The target is a YcfA family protein from Nostoc.

Target sequence: MSQQDKLLDKILSGTSDTDIPFAQLWQLLYTLGFEERIRGDHRIFVKADVEEILNLQHKKGKAKSYQIKQVRAVILKYKLGSKNNVSV

Starting minibinder sequence: EITVNIIITHRGKETKRLMLDEEDDKLSDKENLSLAIELAKIAVKDLMKELSKNATASAIMIATDKKGKTASGSITRNPDGEISESENQ

In silico complex, binder last:
Amino acid sequence: MSQQDKLLDKILSGTSDTDIPFAQLWQLLYTLGFEERIRGDHRIFVKADVEEILNLQHKKGKAKSYQIKQVRAVILKYKLGSKNNVSV
Amino acid sequence: EITVNIIITHRGKETKRLMLDEEDDKLSDKENLSLAIELAKIAVKDLMKELSKNATASAIMIATDKKGKTASGSITRNPDGEISESENQ
Repeated sequence: MSQQDKLLDKILSGTSDTDIPFAQLWQLLYTLGFEERIRGDHRIFVKADVEEILNLQHKKGKAKSYQIKQVRAVILKYKLGSKNNVSV
Repeated sequence: EITVNIIITHRGKETKRLMLDEEDDKLSDKENLSLAIELAKIAVKDLMKELSKNATASAIMIATDKKGKTASGSITRNPDGEISESENQ
């Protein structure tokens, strides 16, 4: 199970929205097909067929809980964890 | 929380996008709205790169805060690659 797969499971479970390294979060989004742009402390993630644009800002190298909740909602809305959804 | 509603028009088709931002308590309401438009413009310019350059791509962005205050911005990319931008509050 990859590091990104473990992070994805953690985010989807909702067990902890704190202490998630920002670098791991952006790598997960890249793996899910998002493309990023950087503006100062902000990383802007866009993906075709996803209405939401994710504006992520880190504090002390960690993602904010608000941002984790936003990422979770988008993953669930668009079923971007499709590995888990396909098996049904 | 600031909501930025975005409509991108290209070749007669409209694409709706949404950006949600957290307000910075160190910034005024006006500054937060302006920042939200600035960040949305970065995303829109990136999205426009996927659109064919043989037609104009245009975008309107409207940022709204919890108090109902708004700011707007626009971007137009011409077929020659020229980009023009505006911002209003």

All structures and binding effects described here come from calculation, and only experiments could confirm them.

## Mutant 1: L35→E and E38→N

Both mutations lie in the binder's first helix, where L35 grazes target H42 and E38 forms a salt bridge with target R39. Predicted binding is essentially unchanged, and the starting sequence remains the working design. E35 finds no lasting partner on the target and N38 only brushes R39, which suggests that the salt bridge is dispensable.

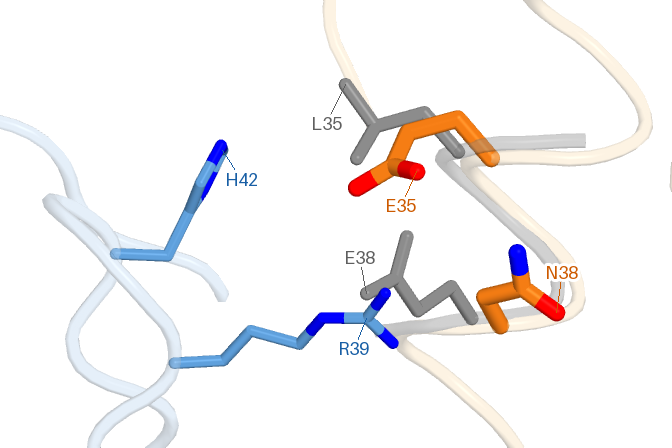
L35→E and E38→N near target R39 and H42, with old side chains in gray, new ones in orange and target residues in blue. The close-ups each come from a single predicted structure, whose polar contacts are dashed; a bond that most other predictions lack is treated as absent in the text.

## Mutant 2: K16→R

K16, on the binder's second strand, makes glancing contact with target E51. With arginine in its place the design ranks about the same, and lysine is kept. The new side chain carries the same charge and engages E51 no more closely.

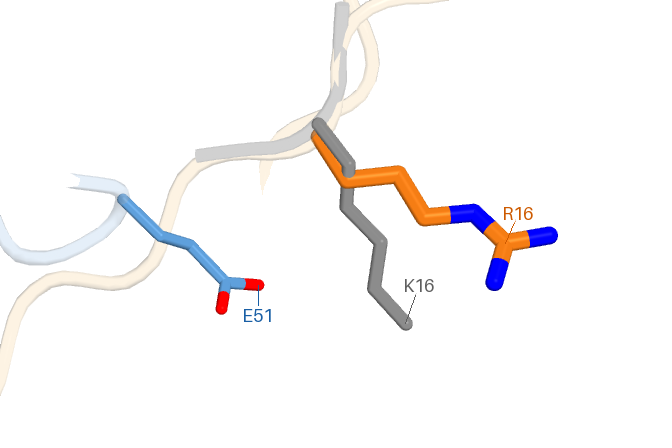
K16→R beside target E51.

## Mutant 3: I6→V

This mutation shortens I6, a first-strand residue just within reach of target I53. The calculation has no clear preference, so I6 stays. Valine loses that marginal contact, and binder R17 gives up its hydrogen bond to the backbone of target E51; apparently neither contributes much.

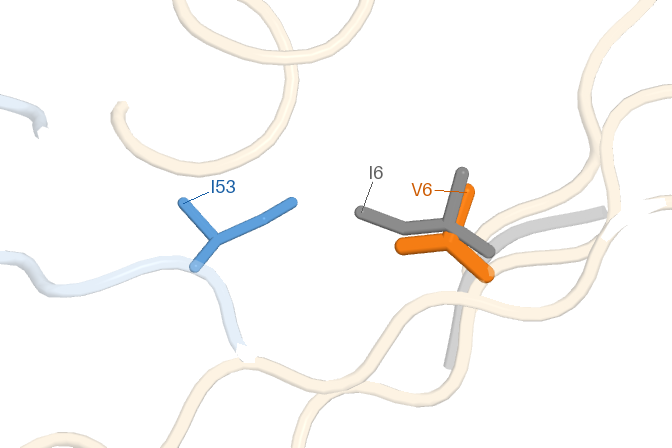
I6→V beside target I53.

## Mutant 4: L20→F

On the second strand, binder L20 lightly touches target I53, Y66 and Q70. Phenylalanine leaves the ranking about level and is not adopted. Its ring settles against Q70, so there seems to be room for a larger side chain but little reward for filling it.

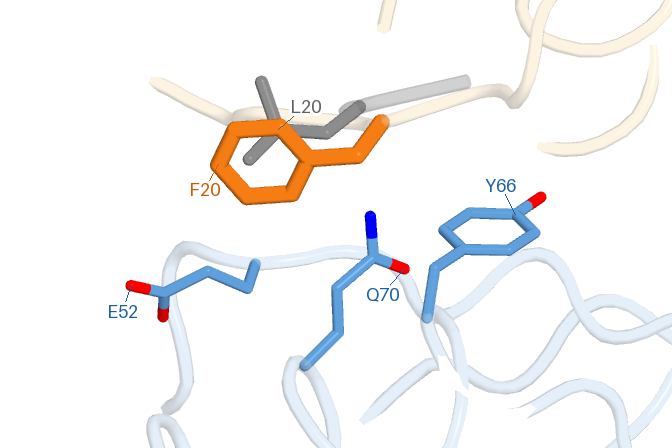
L20→F with target E52, Y66 and Q70.

## Mutant 5: R17→G and P79→D

Binder R17 reaches from the second strand to hydrogen-bond with the backbone of target K47, V50 and E51, and rests against E51 and I53. Binder P79 lies in a loop with no regular target contact. The modelled interface deteriorates, and both mutations are dropped.

G17 only skims E51 and D79 remains unengaged. Binder L18 also loses its packing on E51, although L20 and E22 gain contacts with target Q70 and K64. Losing the arginine's hold on the target loop is the likelier cause, but the mutations are not tested separately.

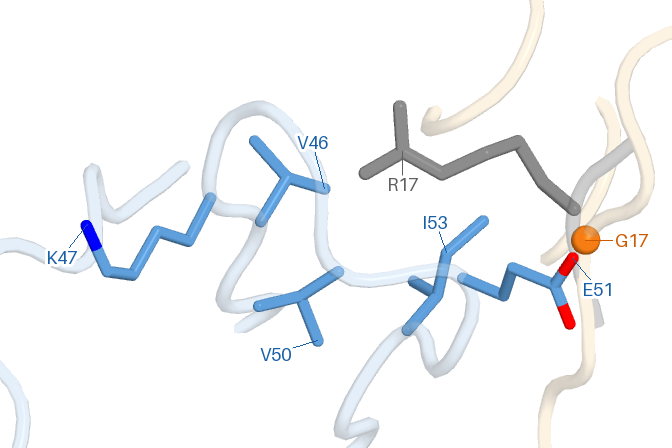
R17→G with target V46, K47, V50, E51 and I53.

## Mutant 6: L39→K and K49→R

In the first helix, binder L39 nestles against target R39, H42 and I44, while binder K49 lies near the like charge of target R37. The pair of mutations ranks lower and is set aside.

K39 is left with a faint contact to target N55, and R49 meets another positive charge, target R39. Contacts shift elsewhere too, with binder R17 losing hydrogen bonds to target K47 and E51. A lysine plausibly suits the leucine's site poorly, given the nonpolar surface and neighboring arginine, though K49→R may share the cost.

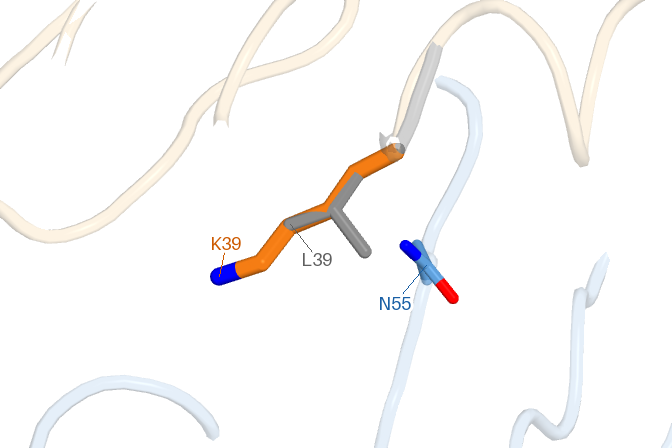
L39→K near target N55, with the old binder superimposed on the new pose.

## Mutant 7: R17→M and I42→R

Binder R17 holds the backbone of a target loop, and I42, in the first helix, lies against target R39 and I44. The double mutant is strongly disfavored by the calculation and is discarded. It cannot be placed reliably on the target, so its contacts are unknown. Methionine cannot donate arginine's side-chain hydrogen bonds, and R42 would bring positive charge toward target R39; either or both could be responsible.

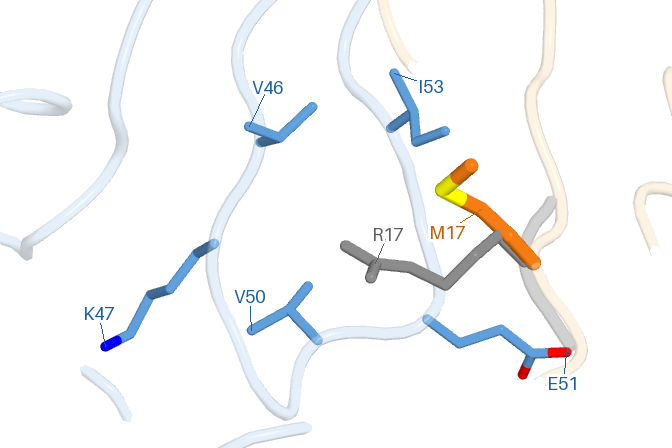
R17→M, overlaid on the earlier design's pose, with target V46, K47, V50, E51 and I53.

## Mutant 8: E1→M and L18→R

E1, at the binder's N-terminus, scarcely reaches target Y66. L18, on the second strand, pairs its backbone with those of target E51 and I53 and also leans on E51. Predicted binding is greatly improved, and this mutant becomes the working design.

M1 now lies against Y66, R18 keeps the backbone pairing, and binder L20 gains a backbone hydrogen bond to target N55, while binder R17 loses its bond to E51. Methionine is a good partner for an aromatic ring, and arginine may complement the acidic target residues E51 and E52. This mutant alone cannot divide the credit.

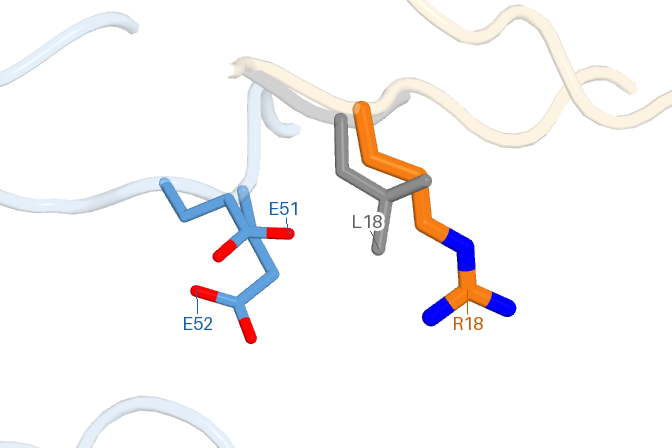
L18→R beside target E51 and E52.

## Mutant 9: L39→N

Here the only change is to binder L39, the helix residue seated on target R39, H42 and I44. The mutant ranks far lower, so leucine is retained. Asparagine makes only tenuous contact with target H42, I44 and N55, and the backbone bond from binder L20 to N55 disappears. A short polar side chain probably cannot replace the leucine's hydrophobic packing, which may also help to position the binder's strand.

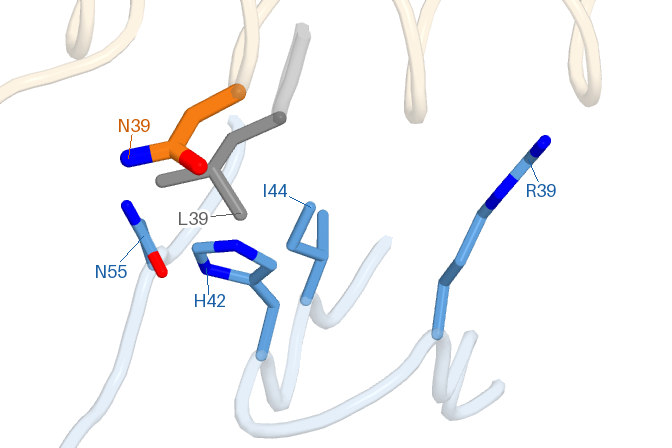
L39→N with target R39, H42, I44 and N55.

## Mutant 10: M1→W and L39→A

One mutation enlarges binder M1, which rests on target Y66; the other trims binder L39 at its site on target R39, H42 and I44. The modelled interface deteriorates sharply, and neither is kept.

W1 has no persistent target contact, and A39 hardly reaches target I44 and N55. Binder L20 and E22 gain contacts with target Q70 and Y66, but L20 loses its bond to N55 and binder E38 its salt bridge. Alanine is probably too small, in line with the other replacements of L39, although tryptophan may add to the loss.

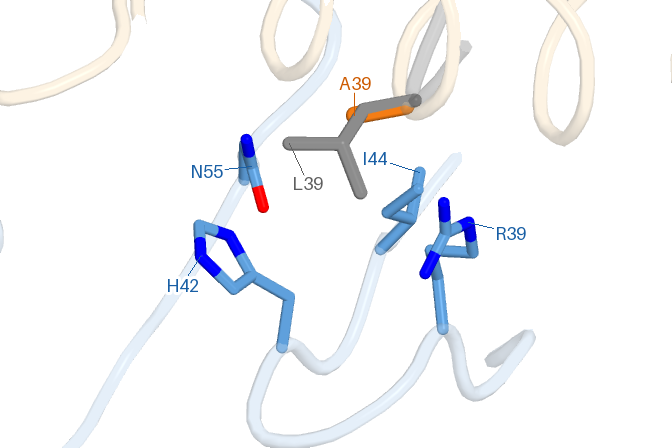
L39→A with target R39, H42, I44 and N55.

## Mutant 11: I42→Q and L47→I

Along the binder's first helix, I42 contacts target R37, R39 and I44, and L47 contacts target V46. Together the mutations reduce predicted binding, and the working design stands. Q42 retains only R39, whereas I47 keeps V46 and adds target I53. Binder E38 loses its salt bridge, and R17 regains its bond to target E51. Poorer nonpolar packing at position 42 is a reasonable explanation, though it is not isolated here.

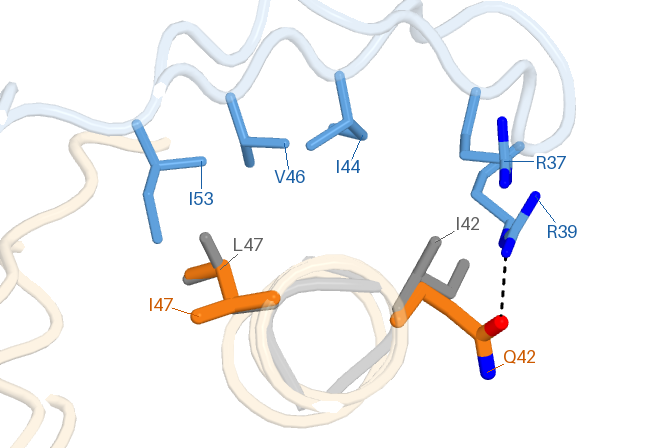
I42→Q and L47→I with target R37, R39, I44, V46 and I53.

## Mutant 12: R18→L

Binder R18, whose backbone pairs with target E51 and I53, returns to leucine while M1 stays in place. The calculation disfavors this reversal, so R18 is carried forward. Leucine makes the same backbone bonds, which therefore cannot explain the difference. The arginine side chain has value of its own, perhaps through attraction to target E51 and E52.

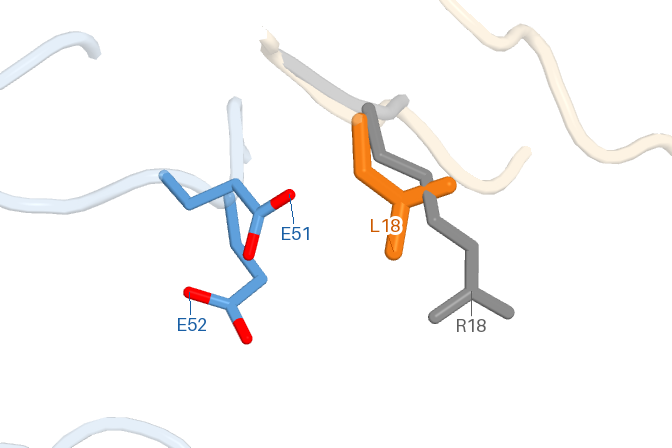
R18→L beside target E51 and E52.

## Mutant 13: D46→M

D46, in the binder's first helix, touches target R37 and forms a salt bridge with it, but also sits close to the negative charge of target E35. With methionine the modelled interface improves, and the mutation joins the working design. M46 stretches across target E35, E36, R37, I44 and V46. Broader packing and relief of charge repulsion appear to outweigh the lost salt bridge.

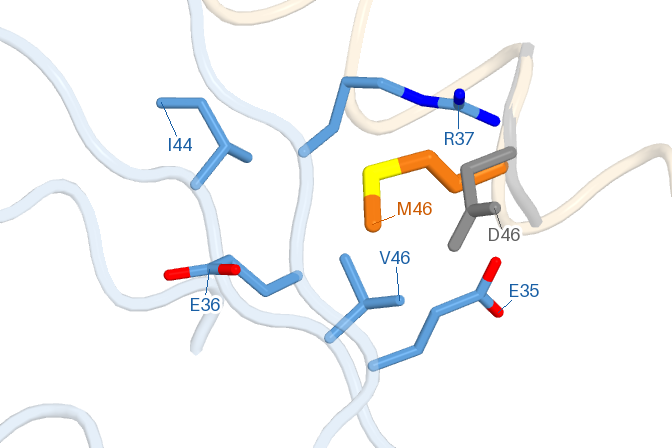
D46→M with target E35, E36, R37, I44 and V46.

## Mutant 14: M1→R

Arginine replaces the binder's terminal methionine, the partner of target Y66. The design ranks lower, and M1 stays. R1 also lies against Y66, so lost contact is not the explanation. An uncharged, flexible side chain may simply suit this spot better.

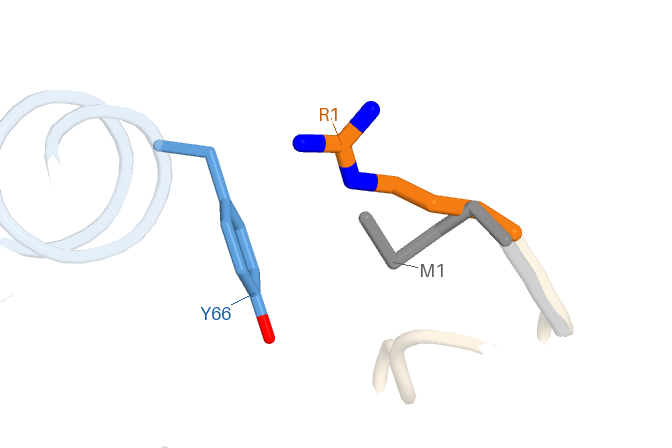
M1→R beside target Y66.

## Mutant 15: M1→W and E50→R

Binder M1 rests on target Y66, and binder E50, in the first helix, faces the like charge of target E35. Predicted binding is reduced, and both mutations are left behind.

The contacts do not account for this: W1 meets Y66, R50 forms a salt bridge with E35, and binder E22 gains a hydrogen bond to Y66. Every mutant that replaces M1 has ranked lower, which casts suspicion on the tryptophan, but the effect of E50→R alone is unknown.

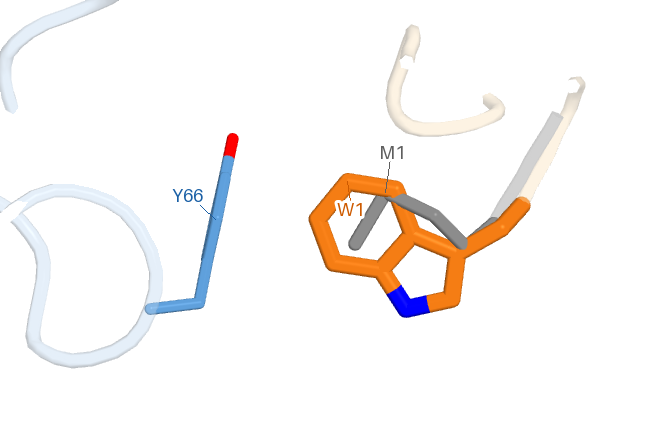
M1→W beside target Y66.

## Mutant 16: D21→E and E22→D

Binder D21, on the second strand, hydrogen-bonds to target N55. In the following loop, E22 forms a salt bridge with target K64 and leans on Y66. Swapping the two acids makes no appreciable difference to the ranking, and the swap is not adopted. E21 keeps N55 and adds packing and a hydrogen bond with target H42, while D22 preserves the glutamate's contacts. Both positions seem to tolerate a change in length.

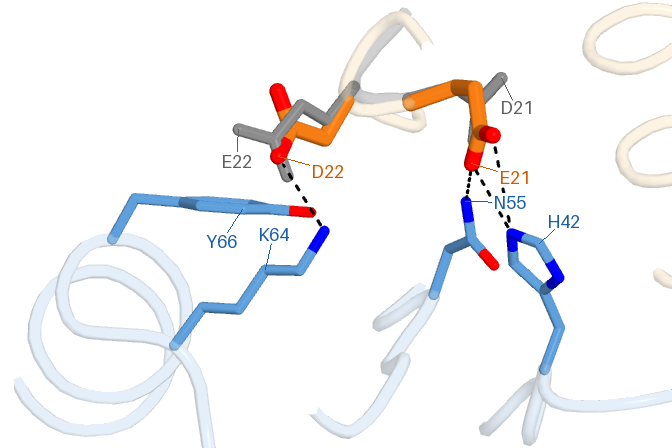
D21→E and E22→D with target H42, N55, K64 and Y66.

## Mutant 17: D21→M

This mutation removes the carboxylate of binder D21, a hydrogen-bond partner of target N55. Predicted binding stays about the same, and aspartate is retained. M21 only grazes target H42 and N55, suggesting that the hydrogen bond brings little net benefit.

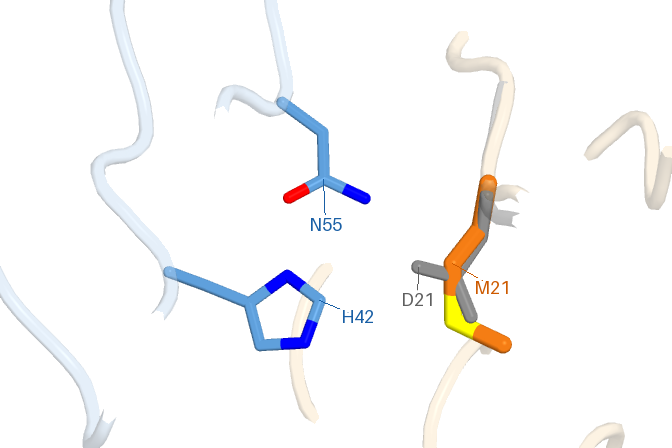
D21→M with target H42 and N55.

## The resulting design

The best design overall is mutant 13, which carries E1→M, L18→R and D46→M. It ranks far higher than the start, and its interface is predicted with confidence.

Final sequence: MITVNIIITHRGKETKRRMLDEEDDKLSDKENLSLAIELAKIAVKMLMKELSKNATASAIMIATDKKGKTASGSITRNPDGEISESENQ

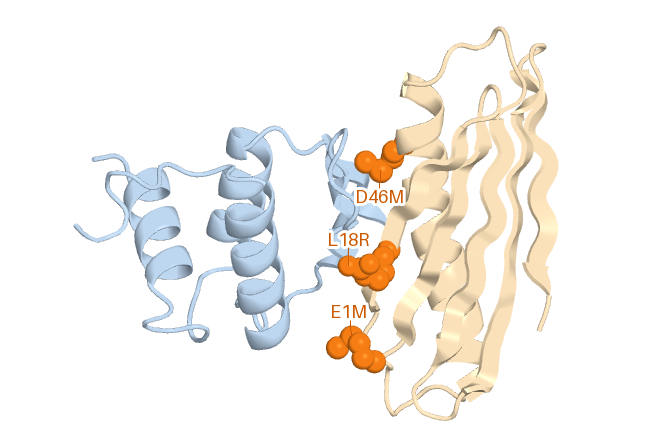
The final complex, with the target in pale blue, the binder in pale orange and side chains that differ from the start as orange spheres.

The predictions favor a binder that pairs a strand with the target's backbone and lays a nonpolar helix face across the target's strands. On the binder's strand, positions 18 and 20 supply backbone hydrogen bonds to target E51, I53 and N55. Arginine is preferred to leucine at 18, and in the final model it forms salt bridges with target E51 and E52 despite the nearby target K77. Binder R17, which grips the target loop at V50, also appears worth keeping, although it is only ever changed alongside another residue.

On the helix, the calculations most clearly favor leucine at 39, against target R39, H42 and I44, and methionine over aspartate at 46. Isoleucine at 42 probably helps too. At position 1, methionine is the favored partner for target Y66.

The changes to avoid are polar, charged or very small side chains at binder position 39, arginine at 1, and probably tryptophan at 1 and polar or charged residues at 42. The substitutions tried at binder positions 6, 16, 20, 21, 22, 35 and 38 matter little, and an extra hydrogen bond or salt bridge is no guarantee of better predicted binding.